Nanobody replacements against a CdiI immunity protein domain

The target is a CdiI immunity protein domain-containing protein from Alcaligenaceae, and the sequence used here may be a single domain of it.

Target sequence: MTTSYEDFVSALEYLVAIEPDPKAYDDDMDEYDRIMAPFEADIDKAHATIRAFGQQIAPQGLEHMQDVLQQLLAQQTDQKSVSIMRSKINWHWDGCGEWLG

Starting binder, a 125-residue nanobody (VHH): QVQLQESGGGLVQAGGSLRLSCAASGRTESIHIEGWFRQAPGKEREFVAAIIVKFDTEKYVDSVKGRFTISRDNSKNTVYLEMNSLKPEDTAVYYCGAIPAGPHSDDDPEPTVYWGQGTQVTVSS

Here is the predicted structure of the unmutated complex.
């Protein structure tokens, strides 16, 4: 099974959309977790998609992986989204080819 | 900064239908996930259905699959829950809930979830 660039971008956009704000109230996180429980499988799939895409493109070399990241981030207008996407990519692409997270 | 107003509840006979509406106002461009939850007397609030606004992804609790349909009218900032083949066990207060988009300002924390005031649905046998 292959993962398209569009699937990769959609997975990242999905995780940005549902990622809790780290500054959110601690009391609210239990309620948030309860509400988000129905989406756990979708969240896991999004994480897996990001990892799978990195594994898929890694044979094309580190420069290609860096170009893909740069293309993605150039499309973003919000710095918090950029920060989250970069973090997710570094986490999941760690160990894919020469990528070091 | 988001206000949610439910409507459409009422009393119906088993097998009947109702359509709930949840109109959102205020900073509605910041809503990512909007959905319906219900609470029966003496029970915890339970998930019923939700839609992820940007991705048109719908989720349902198993007990309502095939009977309930969630939809969104983006031009009206309104989410609907069409409830068909209603059963007495569907009786509850139905709440609309909304989760705001992505990261917020470091200076001004927001609630994790916005809630409406609820609308009663009663299904008689």
């Amino acid at each position: 099974m292959t993962t398209s660039y569009e699937d990769f971008v959609s997975a990242l956009e999905y995780l940005v959309a549902i990622e809790p704000d780290p500054k959110a109230y601690d009391d609210d996180m239990d309620e948030y977790d309860r509400i988000m429980a129905p989406f756990e499988a979708d969240i896991d799939k999004a994480h897996a998609t990001i990892r799978a895409f990195g594994q898929q493109i890694a044979p094309q070399g580190l420069e290609h992986m860096q170009d893909v990241l740069q293309q993605l981030l150039a499309q973003q207008t919000d710095q918090k989204s950029v920060s989250i996407m970069r973090s997710k990519i570094n986490w999941h692409w760690d160990g894919c080819g020469e990528w070091l997270g | 900064q988001v206000q949610l107003q439910e409507s459409g509840g009422g009393l119906v006979q088993a097998g009947g239908s109702l359509r709930l509406s949840c109109a959102a106002s205020g900073r509605t461009e910041s809503i990512h996930i909007e959905g319906w939850f219900r609470q029966a007397p003496g029970k915890e609030r339970e998930f019923v259905a939700a839609i992820i606004v940007k991705f048109d992804t719908e989720k349902y609790v198993d007990s309502v699959k095939g009977r309930f349909t969630i939809s969104r009218d983006n031009s009206k900032n309104t989410v609907y829950l069409e409830m068909n083949s209603l059963k007495p066990e569907d009786t509850a207060v139905y709440y609309c809930g909304a989760i705001p988009a992505g990261p917020h300002s470091d200076d001004d924390p927001e609630p994790t979830v916005y809630w409406g005031q609820g609308t009663q649905v009663t299904v008689s046998s």

The target site is mostly helical. It includes the nonpolar and aromatic residues Tyr14, Ala17, Ile18, Tyr32, Ile35, Met36, Pro38 and Phe39, and the charged residues Glu13, Asp28, Glu31, Arg34 and Asp42. A loop contributes Pro22, Lys23 and Tyr25. Numbering is sequential along each chain and follows no antibody scheme.

All structures and binding outcomes here are computed, and none is measured. Each candidate is built on and compared with the template, the best design so far. The first template is the starting nanobody, which has no reliably modelled placement on the target.

Candidate 1. Modelling P103Q and D106H against the target places the pair about level with the template. Binder Gln103 grazes target Asp21 and Lys80, and binder His106 rests against target Lys23. These few CDR3 contacts bring no clear gain, and the template stays.

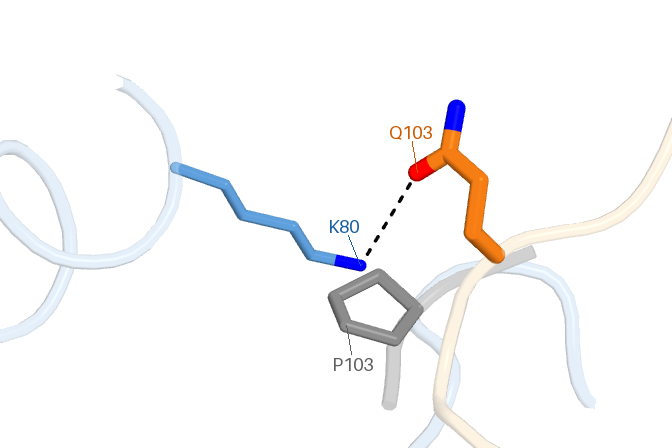
P103Q near target Lys80, with the old binder overlaid on the new pose, the old side chain gray, the new one orange and the target residue blue. Here and below, any dashes link polar atoms that lie close in one sampled model; the text follows the consensus of the predictions, so the two can differ.

Candidate 2. What A50D, K54N, D106Y and P109L produce is essentially unaltered predicted binding. Binder Asp50 forms a salt bridge with target Arg51, and binder Asn54 hydrogen-bonds to target Asp44. Binder Tyr106 hydrogen-bonds to target Glu19 and meets Pro22, while binder Leu109 lies against target Ser83 and Ile84. The contacts do not explain the lack of gain. Nothing is kept.

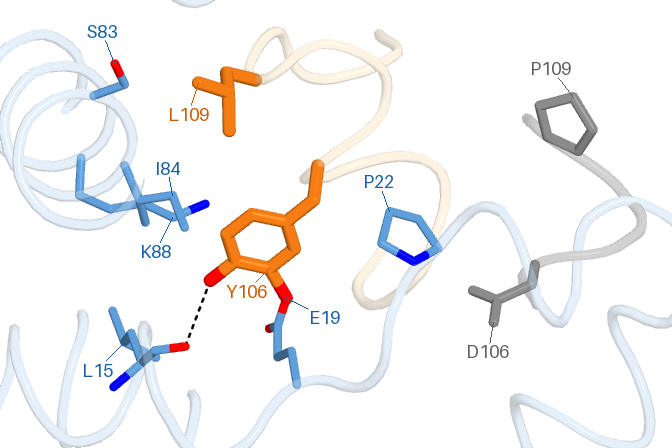
D106Y and P109L near target Glu19, Pro22, Ser83 and Ile84, with the old binder overlaid on the new pose.

Candidate 3. The replacements I52R, S105D, D106E and P111R compromise predicted affinity and are dropped. Three of them add charge where there was none, but neither design has a dependable pose from which to read a cause.

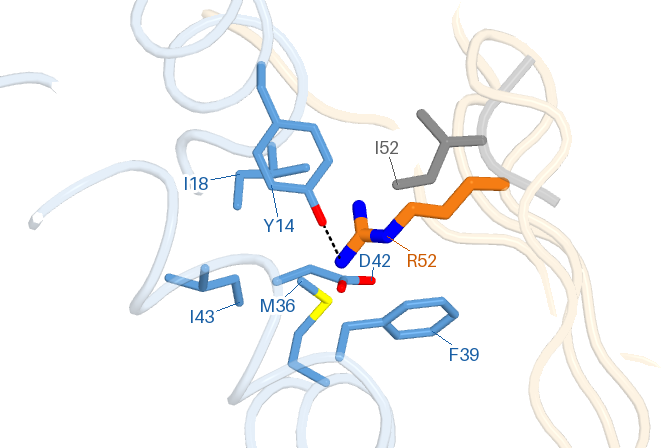
I52R with target Tyr14, Ile18, Phe39 and Asp42.

Candidate 4. Introducing F55D and T112N into the binder keeps its predicted affinity about the same. An aromatic ring becomes an acid and a hydroxyl group gives way to an amide, yet the placement remains uncertain. The template is unchanged.

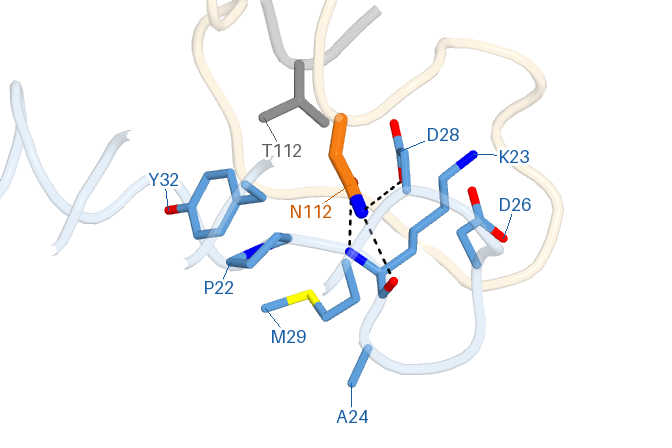
T112N with target Pro22, Asp28 and Tyr32.

Candidate 5. Introducing I52M, F55R, T57W and I99M is expected to leave binding much as it is. Binder Met52 contacts target Tyr14 and Ala17, binder Arg55 forms a salt bridge with target Glu13, and binder Trp57 meets target Tyr14 and Phe39. Binder Met99 only skims target Ile18, Ile35, Met36 and Phe39. These pairings look chemically reasonable, so the flat result is unexplained. None is carried forward.

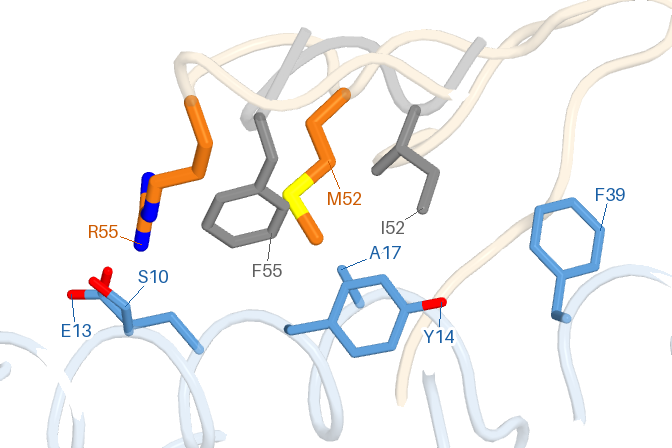
I52M and F55R with target Glu13, Tyr14, Ala17 and Phe39.

Candidate 6. For I33L and T112Y, the computed effect on binding is roughly null. The nanobody still finds no settled position, leaving no contacts to interpret, and the template stands.

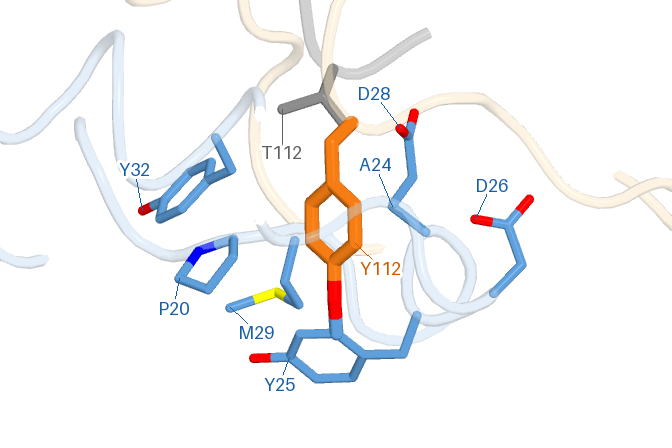
T112Y with target Tyr25, Asp28 and Tyr32.

Candidate 7. Modelling D106M and P111T places the candidate below the template, and it is set aside. CDR3 loses a charge and a backbone-restricting proline, but without a trustworthy pose neither loss can be tied to the decline.

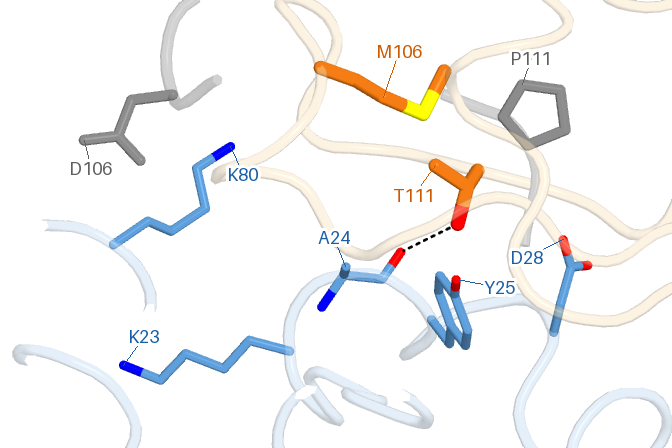
P111T and D106M with target Lys23, Tyr25, Asp28 and Lys80.

Candidate 8. Together, I33P, F55Y, K59Y and G102W produce weaker predicted binding and are discarded. Adding a proline and removing a glycine could restrict loop shapes, although no reliable complex is available to support that inference.

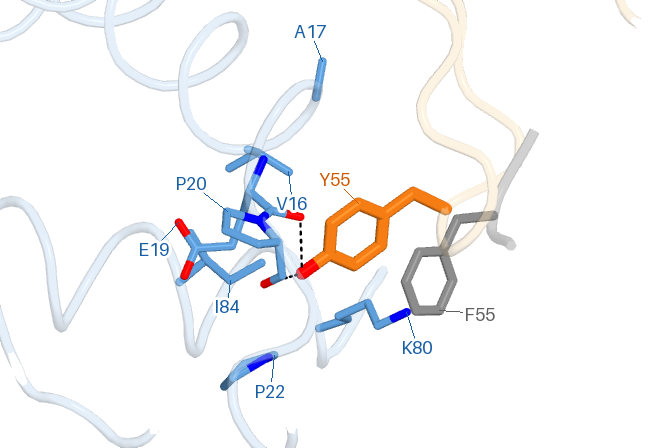
F55Y near target Val16, Ala17, Glu19 and Pro20, with the old binder overlaid on the new pose.

Candidate 9. The F55L and P100I replacements boost predicted affinity. Where the template has no defined placement, binder Leu55 now sits against target Tyr14 and Ala17, and binder Ile100 brushes target Pro20. Leucine in CDR2 plausibly suits this nonpolar helix face, but losing the proline may also reshape CDR3, so neither gets sole credit. This candidate becomes the template.

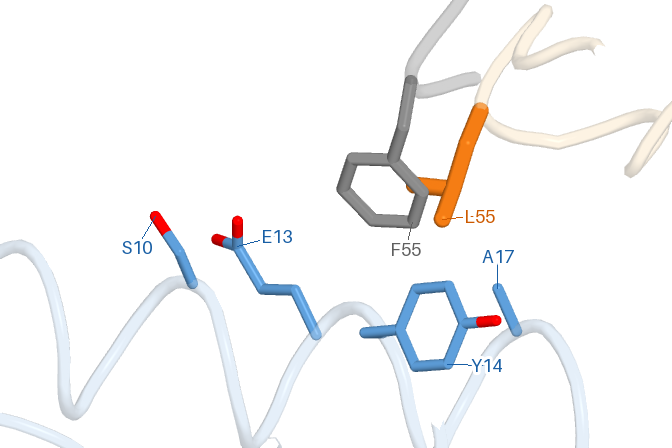
F55L with target Glu13, Tyr14 and Ala17.

Candidate 10. Introducing A101H and P111K keeps modelled affinity near that of the template. Before and after, binder positions 101 and 111 make only glancing contact with target Pro20 and Asp28, respectively, which may explain their tolerance. Binder His32 loses its packing against target Ala17 at no evident cost. The pair is not adopted.

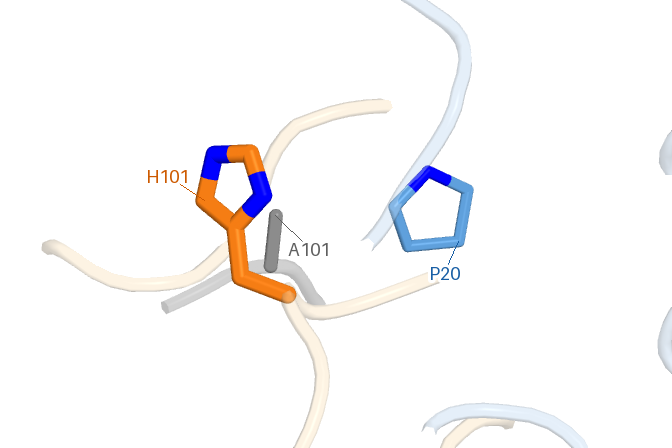
A101H beside target Pro20.

Candidate 11. Introducing H32V, I52L, E110R and P111K is predicted to raise binding greatly. Binder Leu52 keeps the isoleucine's contacts with target Tyr14, Ala17 and Phe39 and adds Ile18. In CDR1, Val32 retains only target Ile18, giving up the histidine's contacts with Ala17 and Pro20, including a hydrogen bond to the Ala17 backbone. Binder Arg110 and Lys111 merely graze target Ala24 and Asp26. Target Ile35 gains binder Ile33 as a partner and loses binder Val113, while binder Thr112 leaves target Tyr32. A better nonpolar fit around target Ile18 is a plausible cause, though no replacement is isolated. All four enter the template.

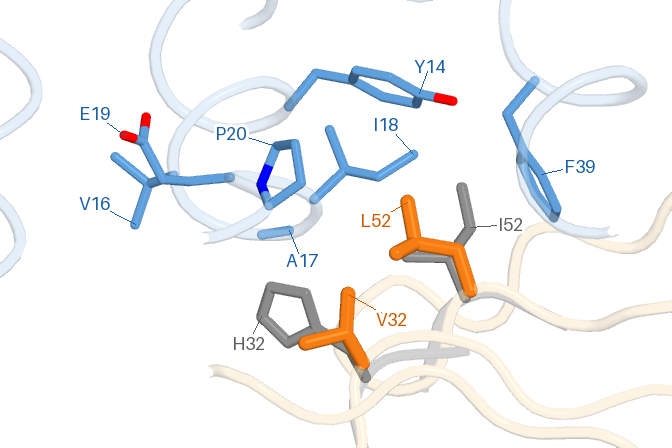
I52L and H32V with target Tyr14, Ala17, Ile18 and Phe39.

Candidate 12. Modelling A50I, L52I, G102R and P109H places the candidate far below the template. Binder Ile52 loses target Ala17 and Ile18, binder Val32 loses target Ile18, and binder Ile33 loses target Ile35 and Phe39. Binder Ile50 adds target Pro38, and binder His109 keeps the proline's contact with target Tyr25. Binder Arg102 gains a salt bridge to target Glu19 and a backbone hydrogen bond to target Lys80. Such gains apparently cannot offset poorer packing at the nonpolar centre. The template stays.

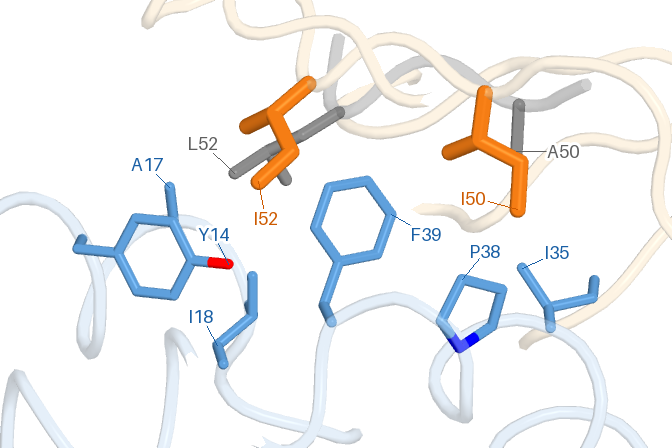
L52I and A50I with target Tyr14, Ile18, Pro38 and Phe39.

Candidate 13. What T57I and I99L produce is tighter predicted binding. Binder Thr57 only skims target Phe39 and Asp42, whereas Ile57 lies against target Tyr14. Binder Leu99 meets the same target residues as the isoleucine, Tyr32, Ile35 and Met36, while binder Ile33 loses target Met36. The gain may reflect added nonpolar cover for target Tyr14, a better-shaped side chain at binder position 99, or both. Both replacements join the template.

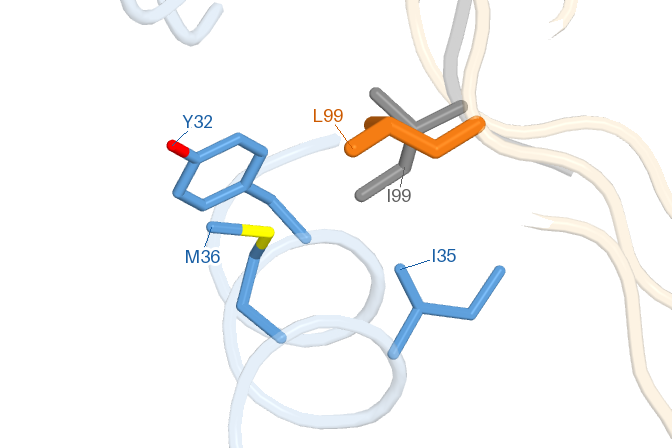
I99L with target Tyr32, Ile35 and Met36.

Candidate 14. The replacements L52D, L99S, P109L and T112D severely compromise predicted affinity, and the pose is no longer reliable. The two binder leucines that cover much of the target's nonpolar patch become a charged and a small polar residue, both costly to bury. Binder Thr112, which hydrogen-bonds to target Asp28, becomes an acid that could repel it. Any of these may contribute, and all four replacements are dropped.

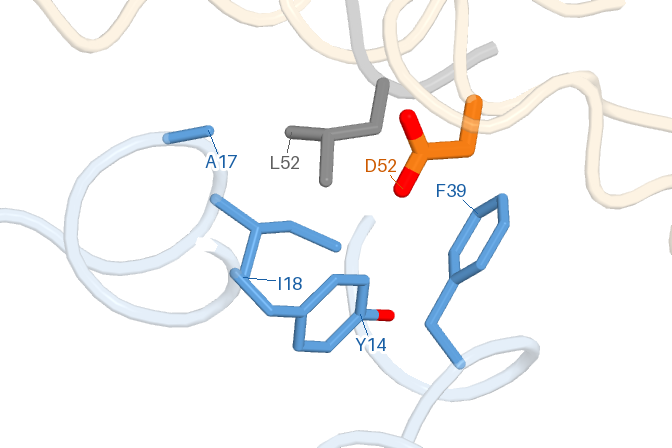
L52D with target Tyr14, Ala17, Ile18 and Phe39.

Candidate 15. Introducing I51T and R110G keeps predicted affinity about level. Binder position 51 scarcely reaches target Phe39 with either side chain, and binder Gly110 gives up only faint contacts with target Tyr25 and Asp28. Binder Thr112 also loses its hydrogen bonds to target Asp28, which suggests they are dispensable. The template is retained.

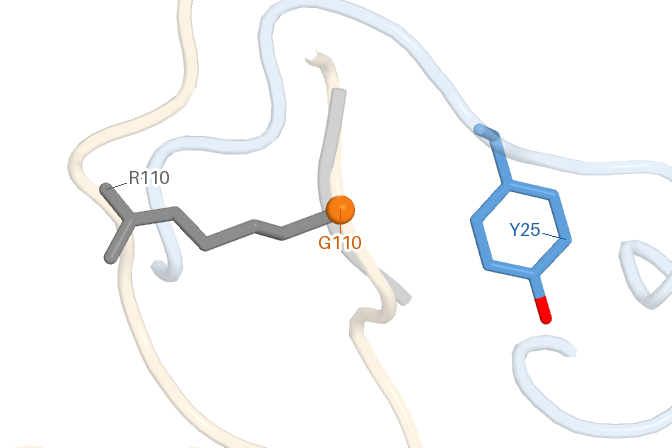
R110G near target Tyr25.

Candidate 16. Introducing L52I and R110N is expected to lower binding. Binder Ile52 keeps target Tyr14, Ile18 and Phe39 but again loses Ala17, while binder Asn110 makes fuller contact with target Tyr25 than the arginine does. Since position 110 tolerates glycine, position 52 is the likelier cause, perhaps because isoleucine branches closer to the backbone than leucine and fits differently. Neither replacement is kept.

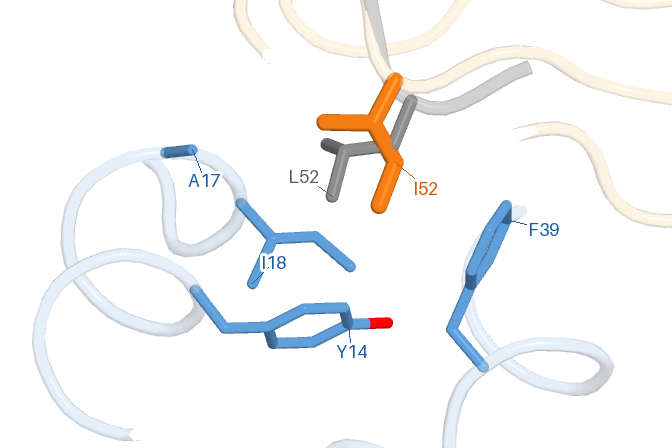
L52I with target Tyr14, Ala17, Ile18 and Phe39.

The best design overall is candidate 13, carrying H32V, I52L, F55L, T57I, I99L, P100I, E110R and P111K. It is predicted to bind far better than the starting nanobody, and its interface is modelled with confidence.

Final sequence: QVQLQESGGGLVQAGGSLRLSCAASGRTESIVIEGWFRQAPGKEREFVAAILVKLDIEKYVDSVKGRFTISRDNSKNTVYLEMNSLKPEDTAVYYCGALIAGPHSDDDPRKTVYWGQGTQVTVSS

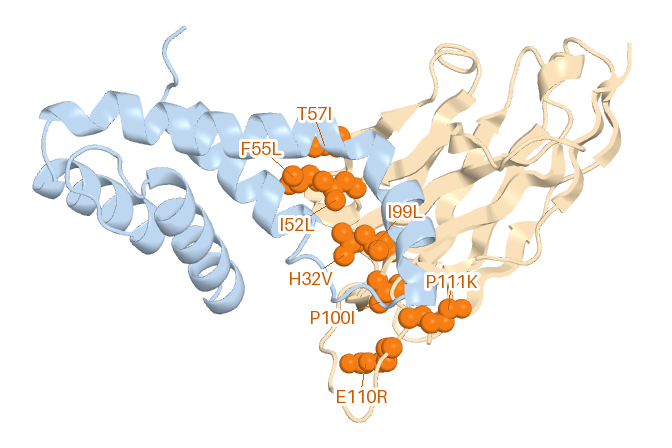
The whole final complex, with the target pale blue, the binder pale orange and side chains that differ from the start as orange spheres.

The predictions favor aliphatic side chains over the target's nonpolar helical patch. Binder Leu52 is central, spanning target Tyr14, Ala17, Ile18 and Phe39, and binder Leu55 and Ile57 add cover around target Tyr14. Binder Val32 and Ile33 meet target Ile18, and binder Leu99 covers target Tyr32, Ile35 and Met36. Because the replacements come in groups, their individual contributions remain inferred.

Around this centre, the favored design keeps its framework aromatics: Phe37 against target Arg34 and Ile35, Phe47 against target Pro38, and Trp115 hydrogen-bonded to target Glu31. Binder Lys59 supplies a positive partner for target Asp42. Binder positions 51, 101, 110 and 111 touch the target lightly and appear more permissive.

The predictions argue against charge at binder position 52 or a return to isoleucine there, against making positions 52 and 99 polar together, and against trading central nonpolar packing for extra CDR3 contacts at the edge of the site.